# Designing a minibinder for an AraC family regulator

The target is an AraC family transcriptional regulator from unclassified Actinomycetota, possibly a single domain of it.

Target sequence: MPEVNPHLEVMPAWVRAGIRVQVPMAELHETFGPIYEKVSNAVTAGGGDIIGPAYACYFGEPTDIIDVEIGFGISAPIVSDELTVTQVPSAEVVVGTHIGPYEQLEDSYEKLVPWMVTNDIDLADHMYELYDTMPGDDPAGPITRLVFPMR

Starting minibinder: RKSRRTILLVLFGLALHLFQDMLRDPDYDPDKMEEFEEEMEEMADEDDEDEKAEKYAEVIDDVREYHRRRRRR

This is the structural model for those sequences.
């Protein structure tokens, strides 16, 4: 099994529903749970249906303040006062796959750097972590896709 | 061809998880955390993308050295 297996693919159009926050780096890990719960409740209240992975979408340049949208993929757009609902068009993306504990994600990012340099990759200004499975779902550990839209 | 923005985005992901790993250690050194946060703030204020990438690589190396020293204990 190739580690991370970085490659280009066309990601189909999808709909995401989330809440975008700006939080200090040190508070990030505590931020996820409450927001996923709020998004899940708001999607249900809006008549929506969660069908996609839990995601984090990181925006902008690196800072000590993290600009992130946290949410779920949904089956169709909904109207909500609480959520940012985005119809994401089909796009070419770089994908790397992390199989294992979240504590080891930096190893996967480290492998992506030289691959992107070697392949002259030109990314957009945001990236996703897609949490395809959770701890305990797979004997090898959770599966996380690292998805970088092309510019 | 220059891909500094590409490298910055991937280095951001790397740094993000190195810092989260530091915070998972209940005995982490809060003075070192503050030092790294100040370095990140200085990097964020840098307008030159090449300088920003160099500073980011230095922060990543410093956090890795921190982790190496603590594993030796």
């Amino acid at each position: 099994m190739p580690e991370v297996n970085p490659h280009l693919e066309v990601m189909p159009a999808w709909v995401r529903a989330g809440i975008r926050v700006q939080v200090p780096m040190a508070e990030l890990h505590e931020t996820f749970g409450p927001i996923y719960e709020k998004v899940s409740n708001a999607v249900t209240a809006g008549g929506g249906d969660i069908i996609g992975p839990a995601y984090a979408c990181y925006f902008g340049e690196p800072t000590d303040i993290i600009d992130v949208e946290i949410g779920f993929g949904i089956s169709a757009p909904i109207v909500s006062d609480e959520l940012t609902v985005t119809q994401v068009p089909s796009a070419e993306v770089v994908v790397g796959t992390h199989i294992g504990p979240y504590e080891q994600l930096e190893d996967s990012y480290e492998k992506l750097v030289p691959w992107m340099v070697t392949n002259d990759i030109d990314l957009a200004d945001h990236m996703y972590e897609l949490y395809d499975t959770m701890p305990g779902d797979d004997p090898a550990g959770p599966i996380t896709r690292l998805v970088f839209p092309m510019r | 061809r220059k891909s500094r923005r590409t490298i910055l985005l991937v280095l951001f992901g790397l740094a993000l998880h190195l810092f989260q790993d530091m915070l998972r250690d209940p005995d982490y050194d809060p003075d070192k955390m503050e030092e790294f946060e100040e370095e990140m703030e200085e990097m964020a204020d840098e307008d030159d993308e090449d300088e920003k990438a160099e500073k980011y690589a230095e922060v990543i190396d410093d956090v890795r050295e921190y982790h190496r020293r603590r594993r030796r204990r």

Every structure and binding outcome here is computed, and none has been measured.

1. Q20E comes out behind the starting design in the prediction. In the binder's first helix, Gln20 hydrogen-bonds to the backbone of the target's Met25 and rests against Leu28. With glutamate, the model finds no convincing placement for the binder. The likely cost is the amide, which can donate a hydrogen bond where a carboxylate cannot.

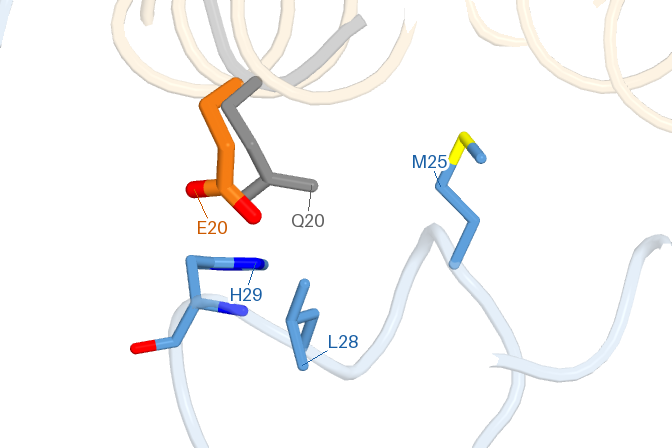
Q20E near the target's Met25, Leu28 and His29, with the old side chain in gray, the new one in orange and target residues in blue. In every panel, a dashed line is a polar contact in that particular model; the discussion ignores those that don't recur across predictions.

2. R5D/H17K is predicted to be damaging. The binder's Arg5 sits near the target's like-charged Arg151, while His17 lies against Leu105, Glu106 and Tyr109 and hydrogen-bonds to Glu129. Lysine may fill that site less well than a ring, but the variant cannot be positioned reliably and neither mutation is isolated.

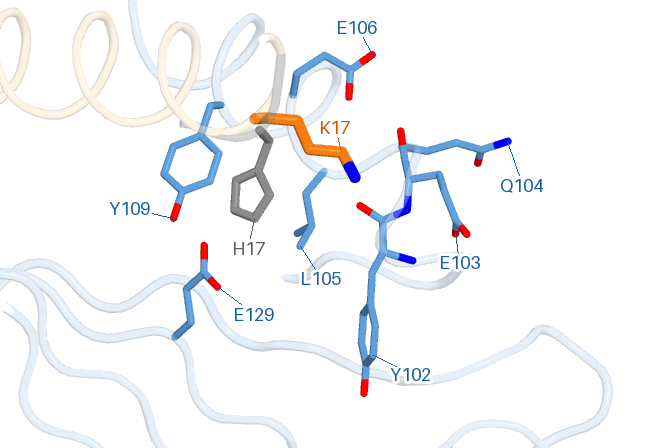
H17K, laid onto the earlier design's pose, near the target's Leu105, Glu106, Tyr109 and Glu129.

3. With R5Y/F12L, the prediction falls behind the starting design. Tyrosine removes the charge facing the target's Arg151, and leucine replaces a ring that nestles among the target's Tyr58, Pro62 and Ile66. Losing that ring could matter, though the binding mode is too uncertain to say.

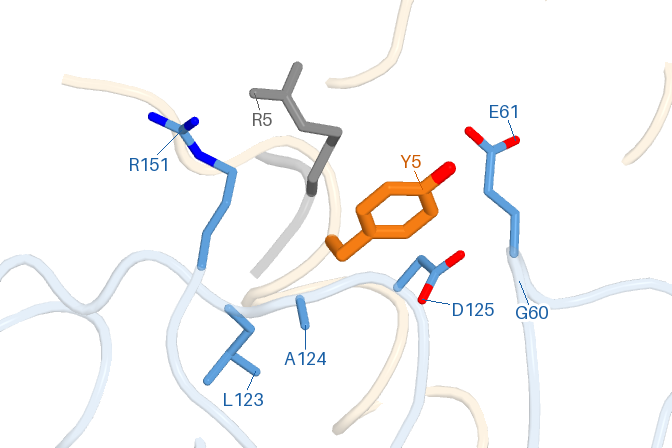
R5Y near the target's Leu123, Ala124, Asp125 and Arg151.

4. D21N comes out ahead in the prediction and becomes the current lead. The binder's Asp21 was uncomfortably close to the target's Glu106. Asn21 hydrogen-bonds to that glutamate and to the backbone of Glu103, apparently turning repulsion into attraction with almost no change in size.

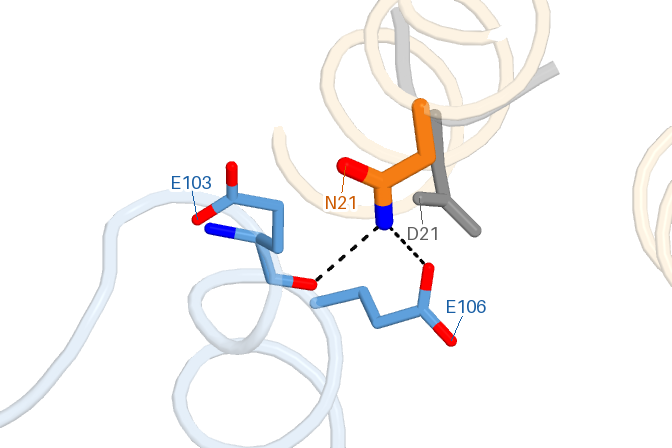
D21N beside the target's Glu103 and Glu106.

5. T6N/F19M is predicted to be strongly advantageous, and both mutations join the current lead. The binder's Thr6 touched the target's Met116, Ile121 and Leu123, whereas Asn6 leans on Asp122 and makes a backbone-to-backbone hydrogen bond with Leu123. Met19 meets the target's Met25, as Phe19 did. The binder's Leu9, Val10 and Leu11 pick up contacts with Asp125, Leu112 and Val113, respectively. The helix may be seating better, but the credit belongs to the pair.

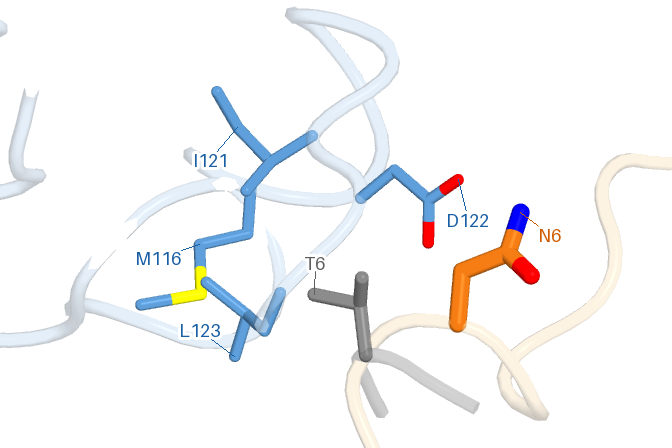
T6N with the target's Met116, Ile121, Asp122 and Leu123.

6. R24L/K52H lands behind the current lead in the prediction. The binder's Leu24 still touches the target's Glu103, but without arginine's complementary charge. In the third helix, His52 makes a hydrogen bond to the target's Glu61 where lysine made a salt bridge. Both mutations take positive charge away from acidic partners, a plausible reason for the setback.

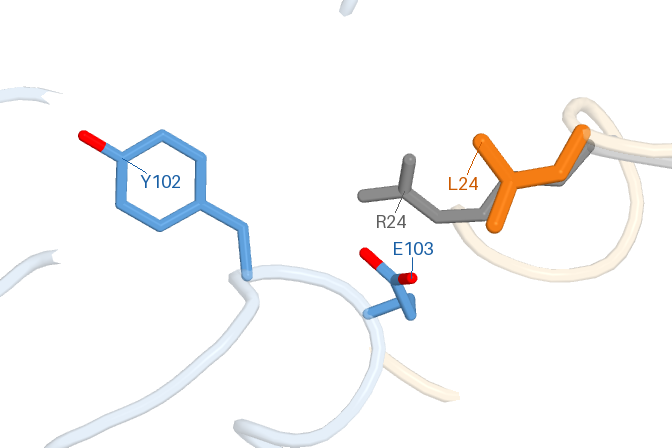
R24L beside the target's Tyr102 and Glu103.

7. M40L is predicted to be tolerated, with no real gain, so the current lead stands. From the binder's second helix, leucine covers the target's Thr63 and Asp64 just as methionine did. Either nonpolar side chain seems adequate against this loop.

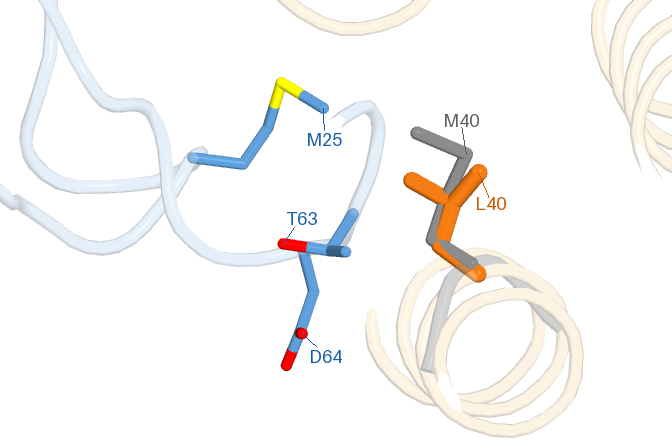
M40L near the target's Met25, Thr63 and Asp64.

8. N6H/H17R comes out level in the prediction and is not kept. The binder's His6 preserves the backbone bond to the target's Leu123 and adds a hydrogen bond to Asp122. Arg17 retains histidine's neighbors and forms a salt bridge with the target's Glu129. These attractive contacts bring no net benefit, perhaps because fixing charged groups in place costs hydration and flexibility.

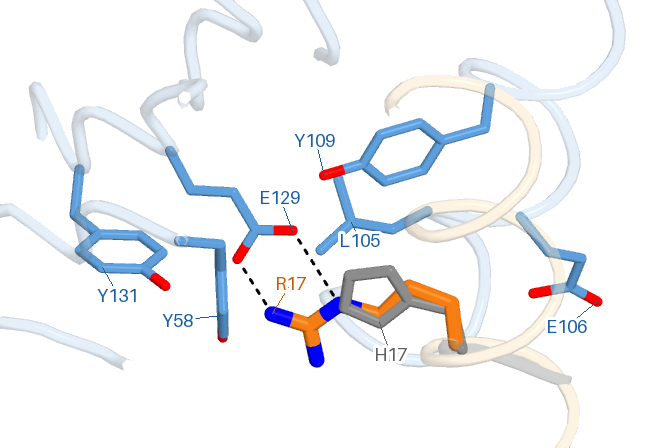
H17R among the target's Leu105, Glu106, Tyr109 and Glu129.

9. For F12V/L18F, the predicted damage is large. The binder's Phe12 spanned the target's Tyr58, Pro62 and Ile66, but the shorter valine reaches only Pro62. Phe18 simply takes over leucine's contact with the target's Glu106. An underfilled patch at position 12 is the more visible explanation, although the bulkier Phe18 may contribute.

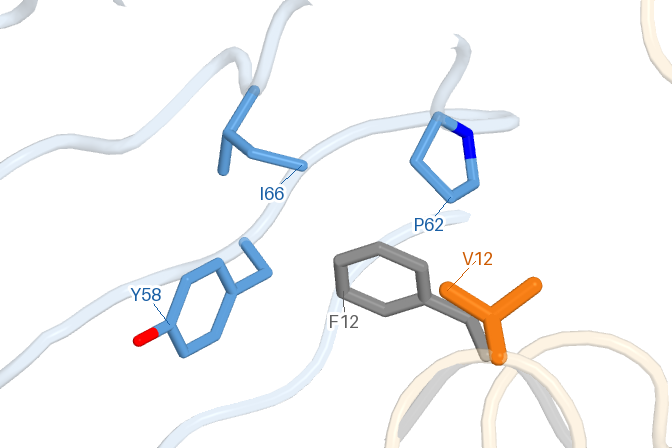
F12V with the target's Tyr58, Pro62 and Ile66.

10. L14M is predicted to be tolerated but no better, leaving the current lead unchanged. Methionine keeps leucine's contacts with the target's Tyr109 and Glu110 and lets go of Glu106. The binder's Asn21 also loses its bond to Glu106, while Gln20 gains one to the backbone of the target's His29. These shifts may roughly cancel.

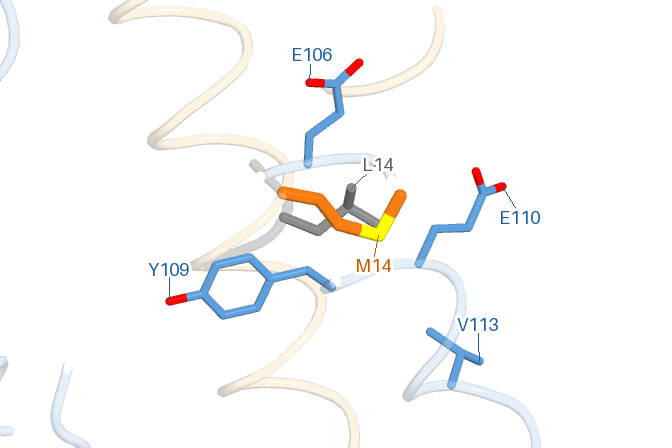
L14M beside the target's Glu106, Tyr109, Glu110 and Val113.

11. N6R/N21Y comes out far behind in the prediction. The binder's Arg6 keeps asparagine's contacts and adds a salt bridge to the target's Asp120. Tyr21 still touches the target's Glu103 but gives up Asn21's hydrogen bonds to that residue's backbone and to Glu106. Given the earlier gain from D21N alone, position 21 is the likelier culprit.

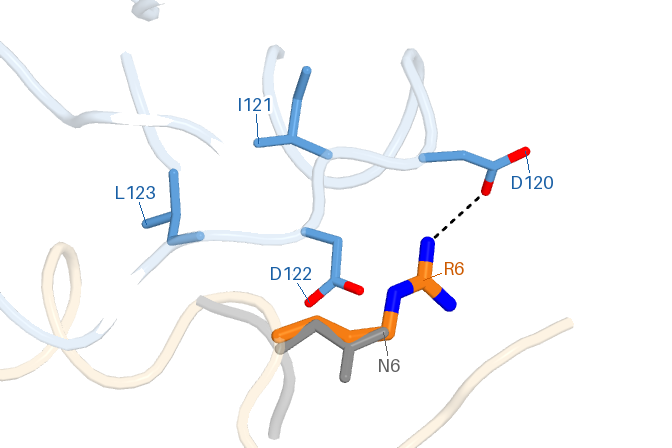
N6R near the target's Asp120, Asp122 and Leu123.

12. L14E/R64K makes little difference to the prediction and is set aside. The binder's Glu14 loses leucine's contacts with the target's Glu106 and Tyr109 and puts a negative charge beside Glu110. Lys64 maintains arginine's salt bridge to that same glutamate. New contacts from the binder's Gln20 and Leu23 to the target's His29 might compensate for an unpromising charge at position 14.

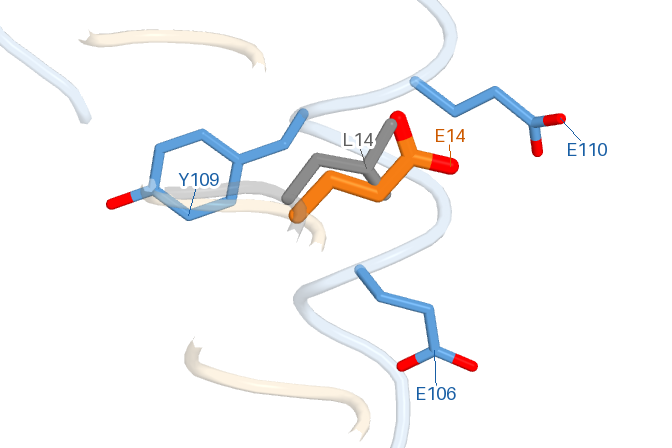
L14E beside the target's Glu106, Tyr109 and Glu110.

13. The prediction puts H17R/R24E behind the current lead. As before, the binder's Arg17 turns histidine's hydrogen bond with the target's Glu129 into a salt bridge. Glu24, however, brings a negative charge to the target's Glu103, where arginine offered a positive one. Since H17R was tolerated in design 8, albeit with another partner, suspicion falls on the charge reversal.

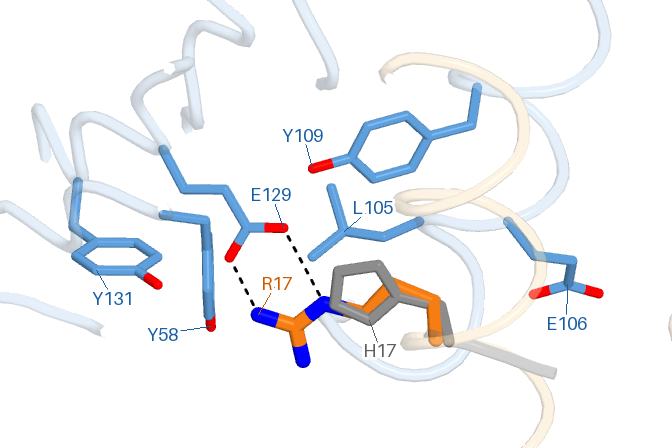
H17R with the target's Tyr58, Leu105, Tyr109 and Glu129.

14. V10F is predicted to be severely damaging. The binder's Val10 fits among the target's Leu112, Val113, Met116 and Phe148, and phenylalanine extends that reach to Leu123. Along the helix, though, Leu11 parts from the target's Val113, Leu14 from Tyr109 and Leu16 from Leu28. The ring probably overfills its pocket and displaces its neighbors.

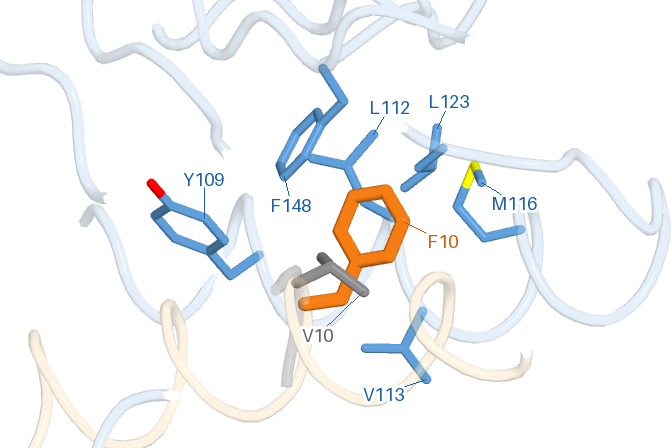
V10F among the target's Leu112, Val113, Met116, Leu123 and Phe148.

15. E37R/Y56L is predicted to be advantageous and is adopted as the current lead. In the binder's second helix, Glu37 only grazed the target, whereas Arg37 forms a salt bridge with the target's Asp64. In the third, Leu56 gives up most of tyrosine's contact with the target's Pro62, and the binder's Phe12 also loses touch with Tyr58. The new charge pair is the natural explanation, though neither mutation is tried alone.

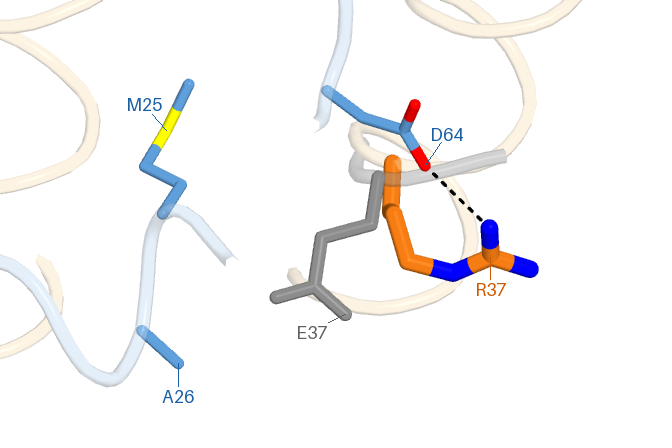
E37R near the target's Met25, Ala26 and Asp64.

16. F12I/A44P comes out behind in the prediction. The binder's Ile12 keeps phenylalanine's contact with the target's Pro62 but trades Ile66 for Gly60 and Glu61. Pro44 loses alanine's contact with the target's Thr63, and proline may also distort the second helix. Either change could be responsible.

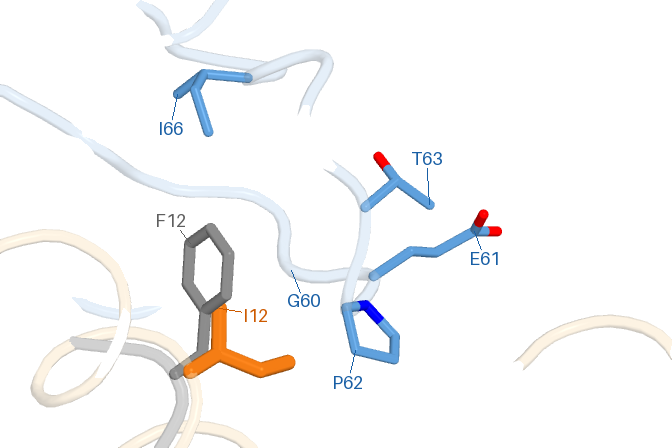
F12I with the target's Gly60, Glu61, Pro62 and Ile66.

17. K2E is predicted to be neutral and is not carried forward. In the binder's N-terminal loop, Lys2 merely brushes the target's Val117 and Asp120, and glutamate makes no lasting contact. The position seems too peripheral for its charge to matter.

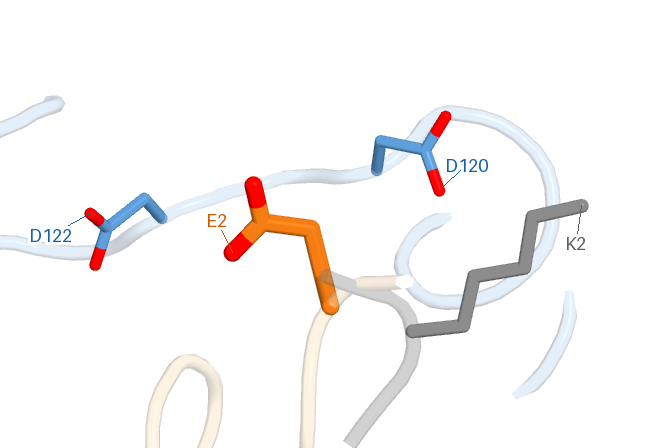
K2E near the target's Asp120 and Asp122.

The best design overall is design 15, carrying T6N/F19M/D21N/E37R/Y56L. It comes out far ahead of the start in the prediction, with a confidently modelled interface.

Final minibinder: RKSRRNILLVLFGLALHLMQNMLRDPDYDPDKMEEFREEMEEMADEDDEDEKAEKLAEVIDDVREYHRRRRRR

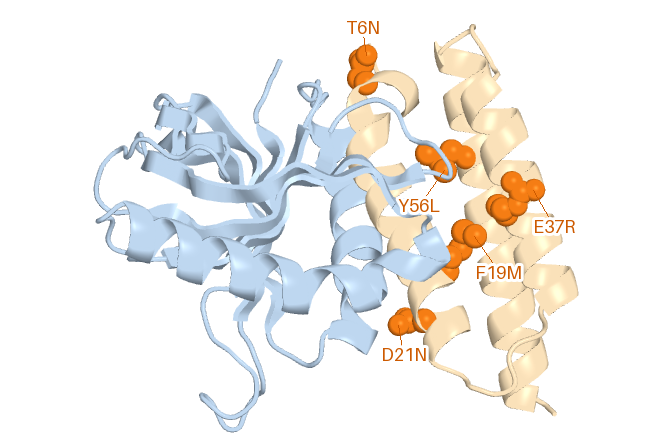
The final complex, with the target in pale blue, the binder in pale orange and side chains that differ from the start as orange spheres.

Against this target, the predictions favor a first helix with well-fitted nonpolar side chains. Binder position 10 suits a compact valine in the pocket around the target's Met116 and Phe148, with Ile7 alongside against Ile121 and Leu123. Phenylalanine appears best at position 12, over Pro62 and Ile66, although every replacement came with a second mutation. Asn6 and Met19 are favored as a pair, while positions 14 and 40 allow some variation.

Further along that helix, the predictions favor neutral amides: Gln20 for the backbone of the target's Met25, and Asn21 for Glu103 and Glu106. Histidine, or apparently arginine, serves at position 17 opposite Glu129. Around the edges, the favored design sets positive side chains against the target's acids, with Arg24 facing Glu103, Arg37 facing Asp64, Lys52 facing Glu61 and Arg64 facing Glu110.

The clearest things to avoid, according to the predictions, are a bulky ring at binder position 10 and acids at 20 or 21. Paired mutations also argue, less directly, against shrinking Phe12, removing the positive charge at 24, or placing tyrosine at 21 or proline at 44.